The target is the Type II secretion system protein GspE N-terminal domain-containing protein, from bacteria.

Target sequence: MSQSHKKLGEILIESGLISQEQLDAALVQQRRTKEFLGKILVKTGAIKEKDLLETLSKQFNIPYISVKNKYINWEFVKTFSASLMVDYGCFPLERDDWSVTIAITNPLDAWALAEAEKQAGGLRLKTVLISSDEMSQLIQRYQQYMRGNIPKMFK

Starting binder sequence: SEEEEKMTQKLVPLFLTAYNIFKQKKRAEDGSLTDEEIYEQFLEYFDFILEYNGHDELFDEVKRRAEAQ

Modelled complex:
Amino acid sequence: MSQSHKKLGEILIESGLISQEQLDAALVQQRRTKEFLGKILVKTGAIKEKDLLETLSKQFNIPYISVKNKYINWEFVKTFSASLMVDYGCFPLERDDWSVTIAITNPLDAWALAEAEKQAGGLRLKTVLISSDEMSQLIQRYQQYMRGNIPKMFK
Amino acid sequence: SEEEEKMTQKLVPLFLTAYNIFKQKKRAEDGSLTDEEIYEQFLEYFDFILEYNGHDELFDEVKRRAEAQ
Repeated sequence: MSQSHKKLGEILIESGLISQEQLDAALVQQRRTKEFLGKILVKTGAIKEKDLLETLSKQFNIPYISVKNKYINWEFVKTFSASLMVDYGCFPLERDDWSVTIAITNPLDAWALAEAEKQAGGLRLKTVLISSDEMSQLIQRYQQYMRGNIPKMFK
Repeated sequence: SEEEEKMTQKLVPLFLTAYNIFKQKKRAEDGSLTDEEIYEQFLEYFDFILEYNGHDELFDEVKRRAEAQ
């Protein structure tokens, strides 16, 4: 059976990563909080984020990578609106003549993907999946970089 | 409800944008897919999106309005 016909909860149960009871509890909580289902499952300890991200990576054919040792070109990053990073939790990593590569934490966050496509500015959007810890660290470094670069003309 | 209507109005443009993104990716991966096959796969993906975000009850109406565009 193709995985394209199954919901995330079913895929996680069939993989042995969560139980039906854990899925049912997470769905109840989701109706109240409107949080992403995967976020609830990680927060409650039903699944590790790494296993969730590996499952999403396989399901949507998106590379799951670490950017811990990746060089960040801050002059490139600052050409994007801060809202992409701060409000939508996406991070531009690199580009070539035809495409831009943007890191995301959730391939089911359609609003973030739409914003990333908009800010790609006509370039082909490529996505990679990174952990929320690494995303938070990148965004924190971005905010520190931007504070250190306030133009002198305000003095 | 009024809250459901406001969310539906936001989701229709998202549906159209997400479809364009999805279609470009699918054609790059497999150029033999027909537009109909891509659209059916997109509907499954967008239903997945809505369920993951807690809006699964709005799928039929969002689809209906998006198709009317």

All the structures and binding effects described here come from prediction, not from measurement.

What does A18I do in the binder's first helix, where alanine makes no consistent contact with the target? The modelled interaction gets much stronger, and this variant becomes the best design so far. I18 rests against the target's A110 and L113, although binder residues I49 and Y52 give up some contacts. The larger hydrophobic side chain probably fills space that alanine leaves empty.

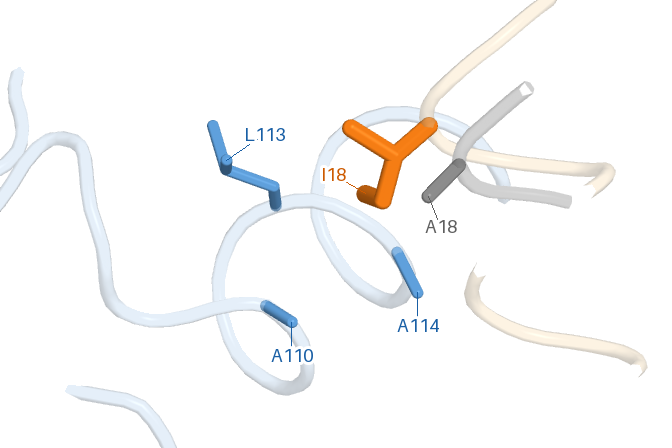
A18I is shown with the old side chain in gray, the new one in orange, and target residues A110, L113 and A114 in blue. Each close-up shows one of several predicted models, with close polar atoms joined by dashes; only those that persist from model to model count as bonds in the text.

Binder E29 hydrogen-bonds to N61 in a target loop, so what follows if E29K reverses its charge? The modelled interaction becomes much weaker, and glutamate stays. Lysine only grazes N61. A likely reason is that glutamate can accept a hydrogen bond from the asparagine amide, whereas lysine can only donate.

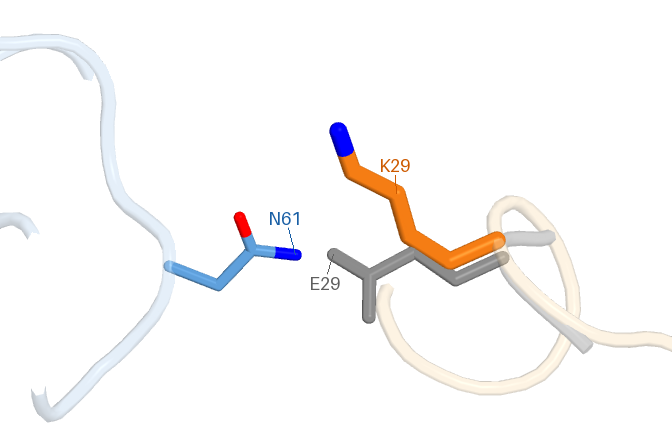
E29K appears beside the target's N61.

In the binder's second helix, N53 lies against the target's W111. How does N53D, similar in shape but charged, fare? It greatly weakens the modelled interaction and is dropped. The variant cannot be placed reliably on the target, so its contacts are unknown, but a charge may be costly beside that large aromatic ring.

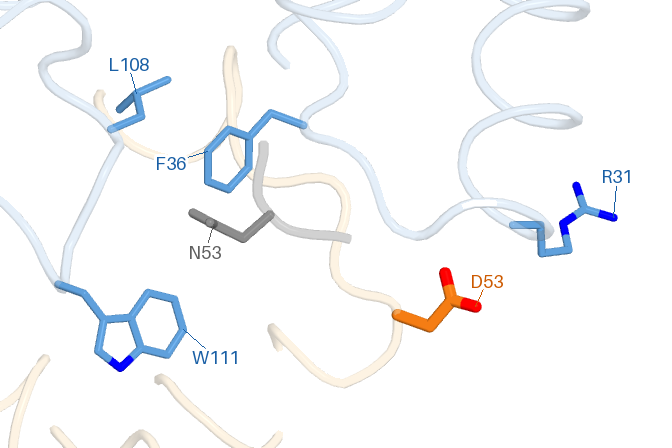
N53D is laid onto the earlier design's pose, with target residues R31, F36, L108 and W111.

What about E29H, which puts a ring where the binder's glutamate hydrogen-bonds to target N61? The result is a much weaker modelled interaction, and the substitution is set aside. Histidine makes only marginal contact with N61. It can form hydrogen bonds in principle, but seems to lack the reach or geometry needed here.

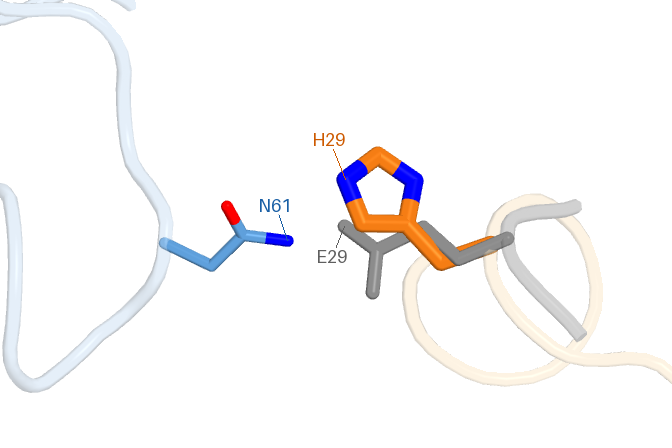
The close-up shows E29H and target residue N61.

Suppose the binder's N53, next to target W111, becomes methionine: what does N53M bring? The modelled interaction gets much stronger, so N53M joins A18I in the best design so far. Methionine still lies against W111. Binder F48 gains contact with target K6 and binder I49 with target A110, while binder L11 loses touch with W111. A flexible, nonpolar chain plausibly suits the tryptophan better than either asparagine or aspartate.

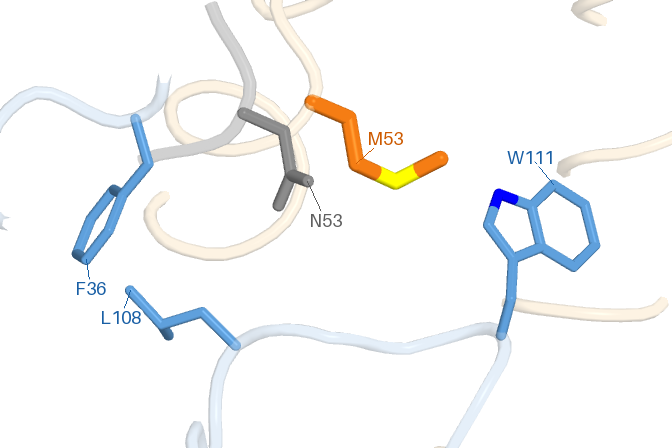
N53M is drawn among the target's F36, L108 and W111.

Binder Y45 sits against target F60 and L108 and hydrogen-bonds to the backbone of P107, while binder E29 bonds to target N61. What happens with E29F+Y45L? The pair makes the modelled interaction much weaker and is not kept. F29 finds no lasting partner, L45 retains only F60, and binder K25 loses its bond to the F60 backbone. The missing hydrogen bonds probably matter, though this round cannot separate the two substitutions.

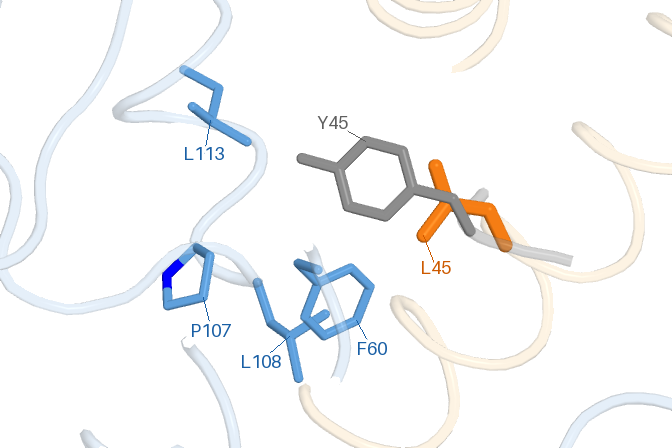
Y45L is shown with target residues F60, P107, L108 and L113.

Does F59Y matter, in the binder's third helix, where phenylalanine has no regular contact with the target? The modelled interaction stays about the same, and F59 is retained. Tyrosine also makes no lasting contact, so its added hydroxyl presumably has nothing to engage.

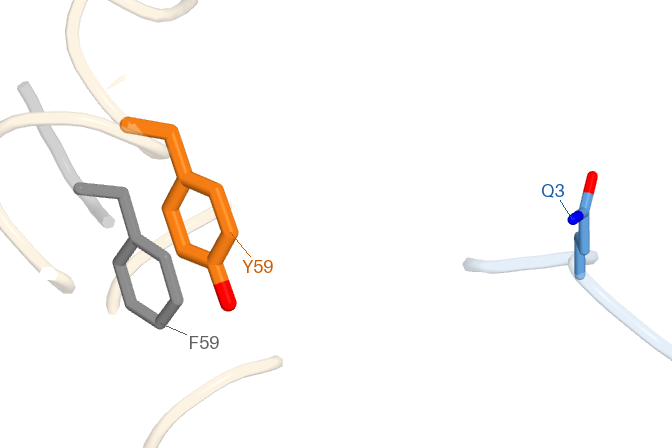
F59Y appears with the target's Q3.

Binder L14 nestles against target A110 and W111. What is the effect of L14D? The modelled interaction weakens sharply, so leucine stays. No dependable bound arrangement emerges for the variant. The likely cost is that aspartate removes hydrophobic surface and brings a charge to a nonpolar patch, where it would have to shed water.

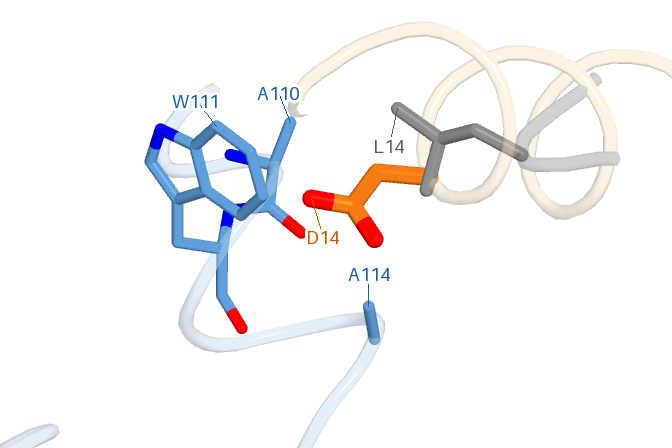
Target residues A110, W111 and A114 are drawn around L14D.

How does I18V+I21T play out, given that binder I18 touches target A110 and L113, and binder I21 touches target L113, E117 and L125? It leaves the modelled interaction much weaker, and both isoleucines remain. V18 scarcely reaches A110. T21 hydrogen-bonds to E117 and still meets L125, but neither new residue holds L113. Shortening both side chains probably loosens the fit, although their separate shares are unknown.

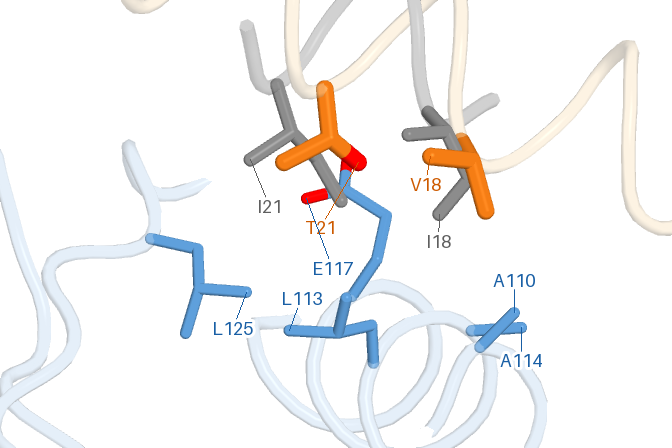
I18V+I21T is shown against the target's A110, L113, A114, E117 and L125.

Binder Y52 contacts target F36, L108 and D109 and hydrogen-bonds to N106, while its neighbour M53 leans on target W111. What comes of Y52R+M53W? A much weaker modelled interaction results, and the pair is discarded. The binder's placement is too uncertain for contacts to explain this. Arginine's charge, tryptophan's bulk or both could be responsible.

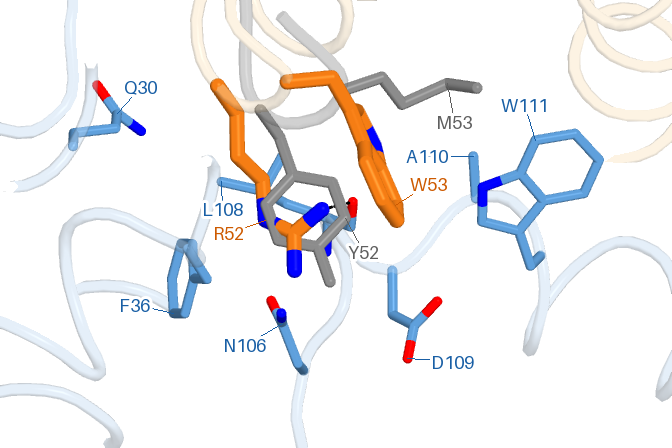
Y52R+M53W appears with target residues Q30, F36, N106, L108, D109, A110 and W111.

With E29N, a neutral amide replaces the binder glutamate that bonds to target N61. Which way does this go? The modelled interaction gets weaker, and E29 is kept. Asparagine hardly meets N61, probably because it is shorter. As with lysine and histidine, the decline accompanies the loss of that hydrogen bond.

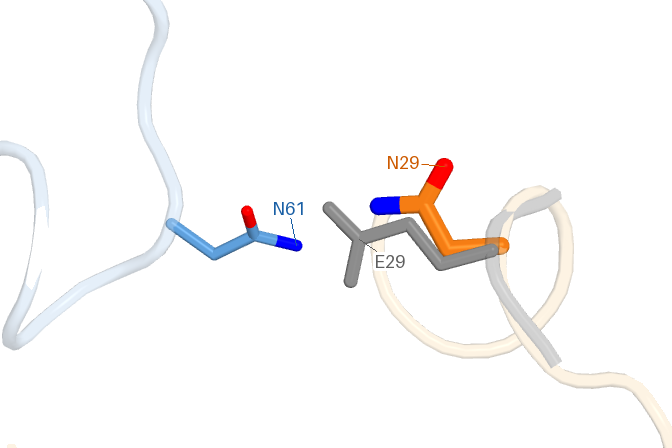
E29N is drawn next to the target's N61.

Binder E44 only brushes target S4 and Q59, so what does trimming it with E44A do? The modelled interaction is essentially unchanged, and the best design so far stands. Alanine contacts target H5, and binder Y52 picks up contacts with target L8, L37 and G38. The glutamate apparently contributes little at this edge of the interface.

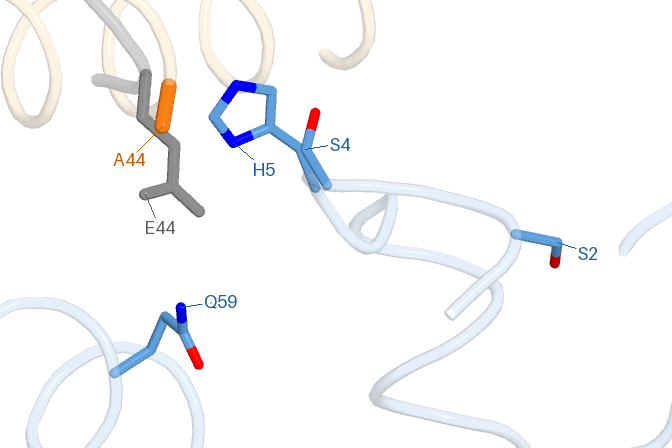
E44A is shown near target residues S2, S4, H5 and Q59.

What if T17Y enlarges the binder's threonine that rests on target A114 and E117? The modelled interaction becomes far weaker, so threonine stays. Tyrosine keeps the contact with A114 but loses E117. Its ring may be too large to settle against this stretch of target helix.

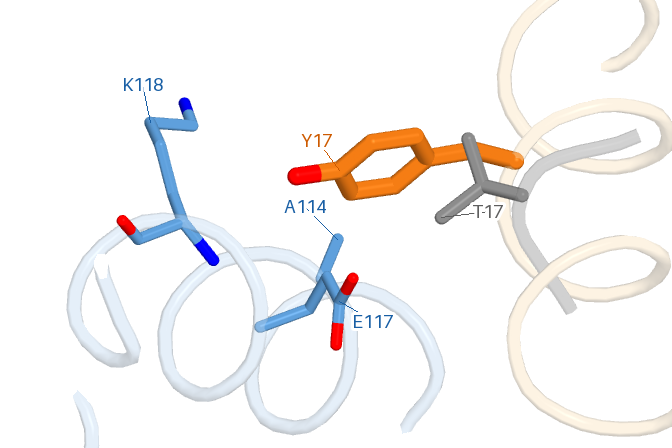
T17Y appears alongside the target's A114, E117 and K118.

Binder I21 lies against target L113, E117 and L125. How does the polar substitution I21N compare? It gives a much weaker modelled interaction and is not carried forward. Asparagine hydrogen-bonds to E117 and the L125 backbone and still touches L125, but lets go of L113. The new bonds, which compete with bonds to water, probably cannot repay the lost hydrophobic packing.

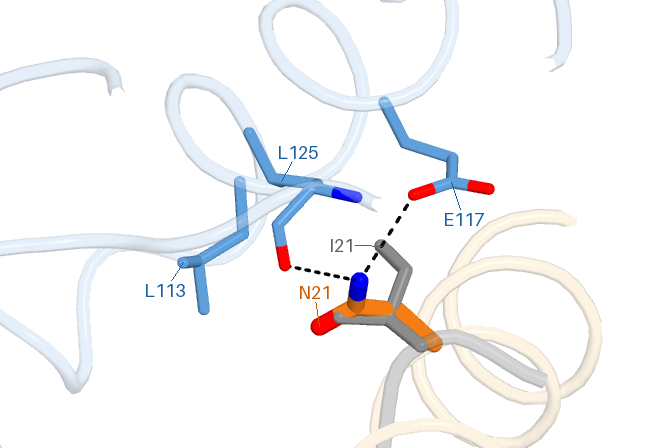
I21N is drawn with target residues L113, E117 and L125.

Does charge count at binder E44, which skims target S4 and Q59, when E44R reverses it? The modelled interaction holds roughly level, and arginine is not adopted. R44 lies against target H5, as alanine does. That acidic, small and basic residues fare alike suggests a tolerant position.

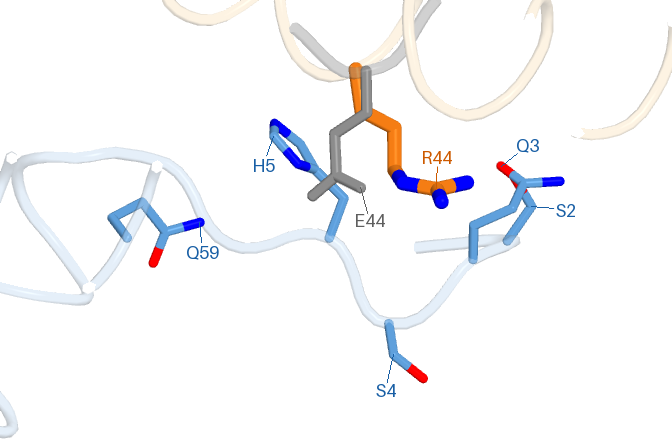
The view shows E44R with the target's S2, Q3, S4, H5 and Q59.

Now take that lightly engaged E44 together with binder Y52, which touches target F36, L108 and D109 and bonds to N106. What does E44V+Y52D do? The modelled interaction gets stronger, and both substitutions enter the best design so far. V44 only grazes target H5. D52 keeps F36 and L108, hydrogen-bonds to target Q30 through both side chain and backbone, and bonds to the backbone of target L37. Binder L11 also regains target W111. The new polar network may help, but neither substitution is tested alone, so the gain belongs to the pair.

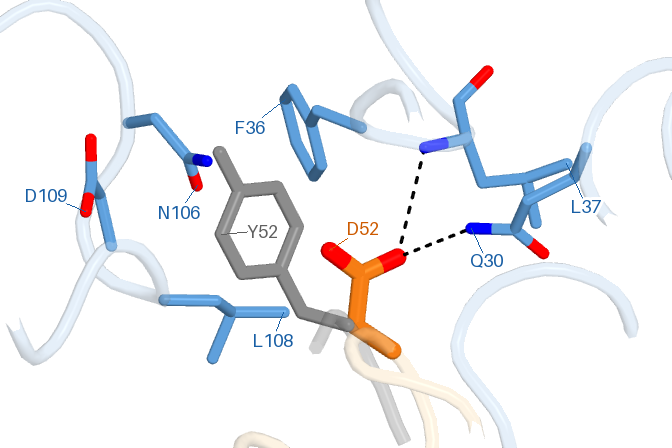
Y52D is shown among target residues Q30, F36, L37, N106, L108 and D109.

Binder F48 reaches across target H5, K6, K7, L8, I11, F60 and L108. What happens when F48M replaces the ring with a flexible chain? The modelled interaction is about as strong as before, and phenylalanine stays. Methionine touches only K7, L8 and F60, which suggests that nonpolar contact with this part of the patch is enough.

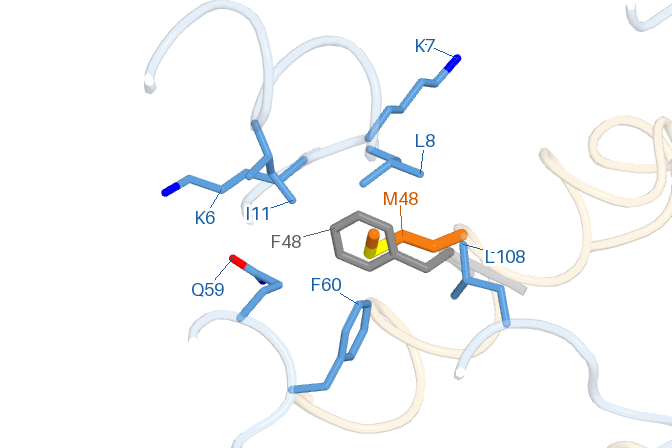
F48M appears with the target's K6, K7, L8, I11, Q59, F60 and L108.

And what of I21R+F48N, changing both the binder's isoleucine on target L113, E117 and L125 and its phenylalanine on the patch around target L8 and F60? The modelled interaction gets weaker, and the pair is left behind. The binder shifts position. R21 forms a salt bridge with E117 and hydrogen-bonds to target T127 and the L125 backbone, while N48 touches only target K7 and L108. Binder D47 gains a salt bridge to K7, but binder T17 loses E117 and binder I18 loses L113. Lost packing seems to outweigh the polar gains, though neither substitution can be singled out.

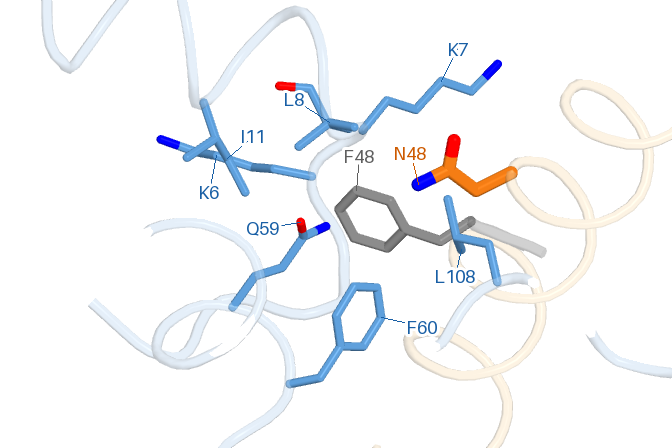
F48N is drawn against target residues K6, K7, L8, I11, Q59, F60 and L108.

The best design overall carries A18I+E44V+Y52D+N53M. Its interface is confidently predicted, and its modelled interaction is much stronger than that of the starting binder.

Final binder sequence: SEEEEKMTQKLVPLFLTIYNIFKQKKRAEDGSLTDEEIYEQFLVYFDFILEDMGHDELFDEVKRRAEAQ

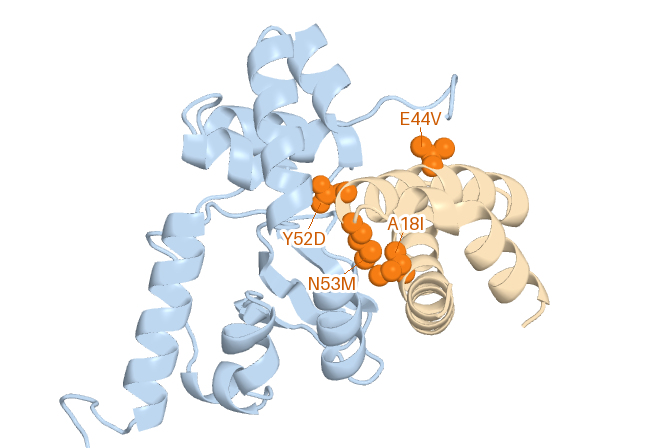
The whole final complex is shown with the target in pale blue, the binder in pale orange, and side chains that differ from the start as orange spheres.

So what does this target want from a binder? Along the binder's first helix, the predictions favor aliphatic side chains at L11, L14, I18 and I21, covering target A110, W111, L113 and L125, with a compact T17 beside target A114. On the second helix they favor methionine at 53 against target W111, and phenylalanine or methionine at 48 against target L8 and F60.

Around that hydrophobic core, the favored design holds specific hydrogen bonds: binder E29 to target N61, binder K25 and Y45 to the target backbone, and binder D52, tested only together with V44, to target Q30 and L37. Binder positions 44 and 59 appear tolerant of the residues tried. The predictions argue against aspartate at 14 or 53, a bulky ring at 17, replacing E29, and trading the hydrophobic fit at 21 for extra polar bonds.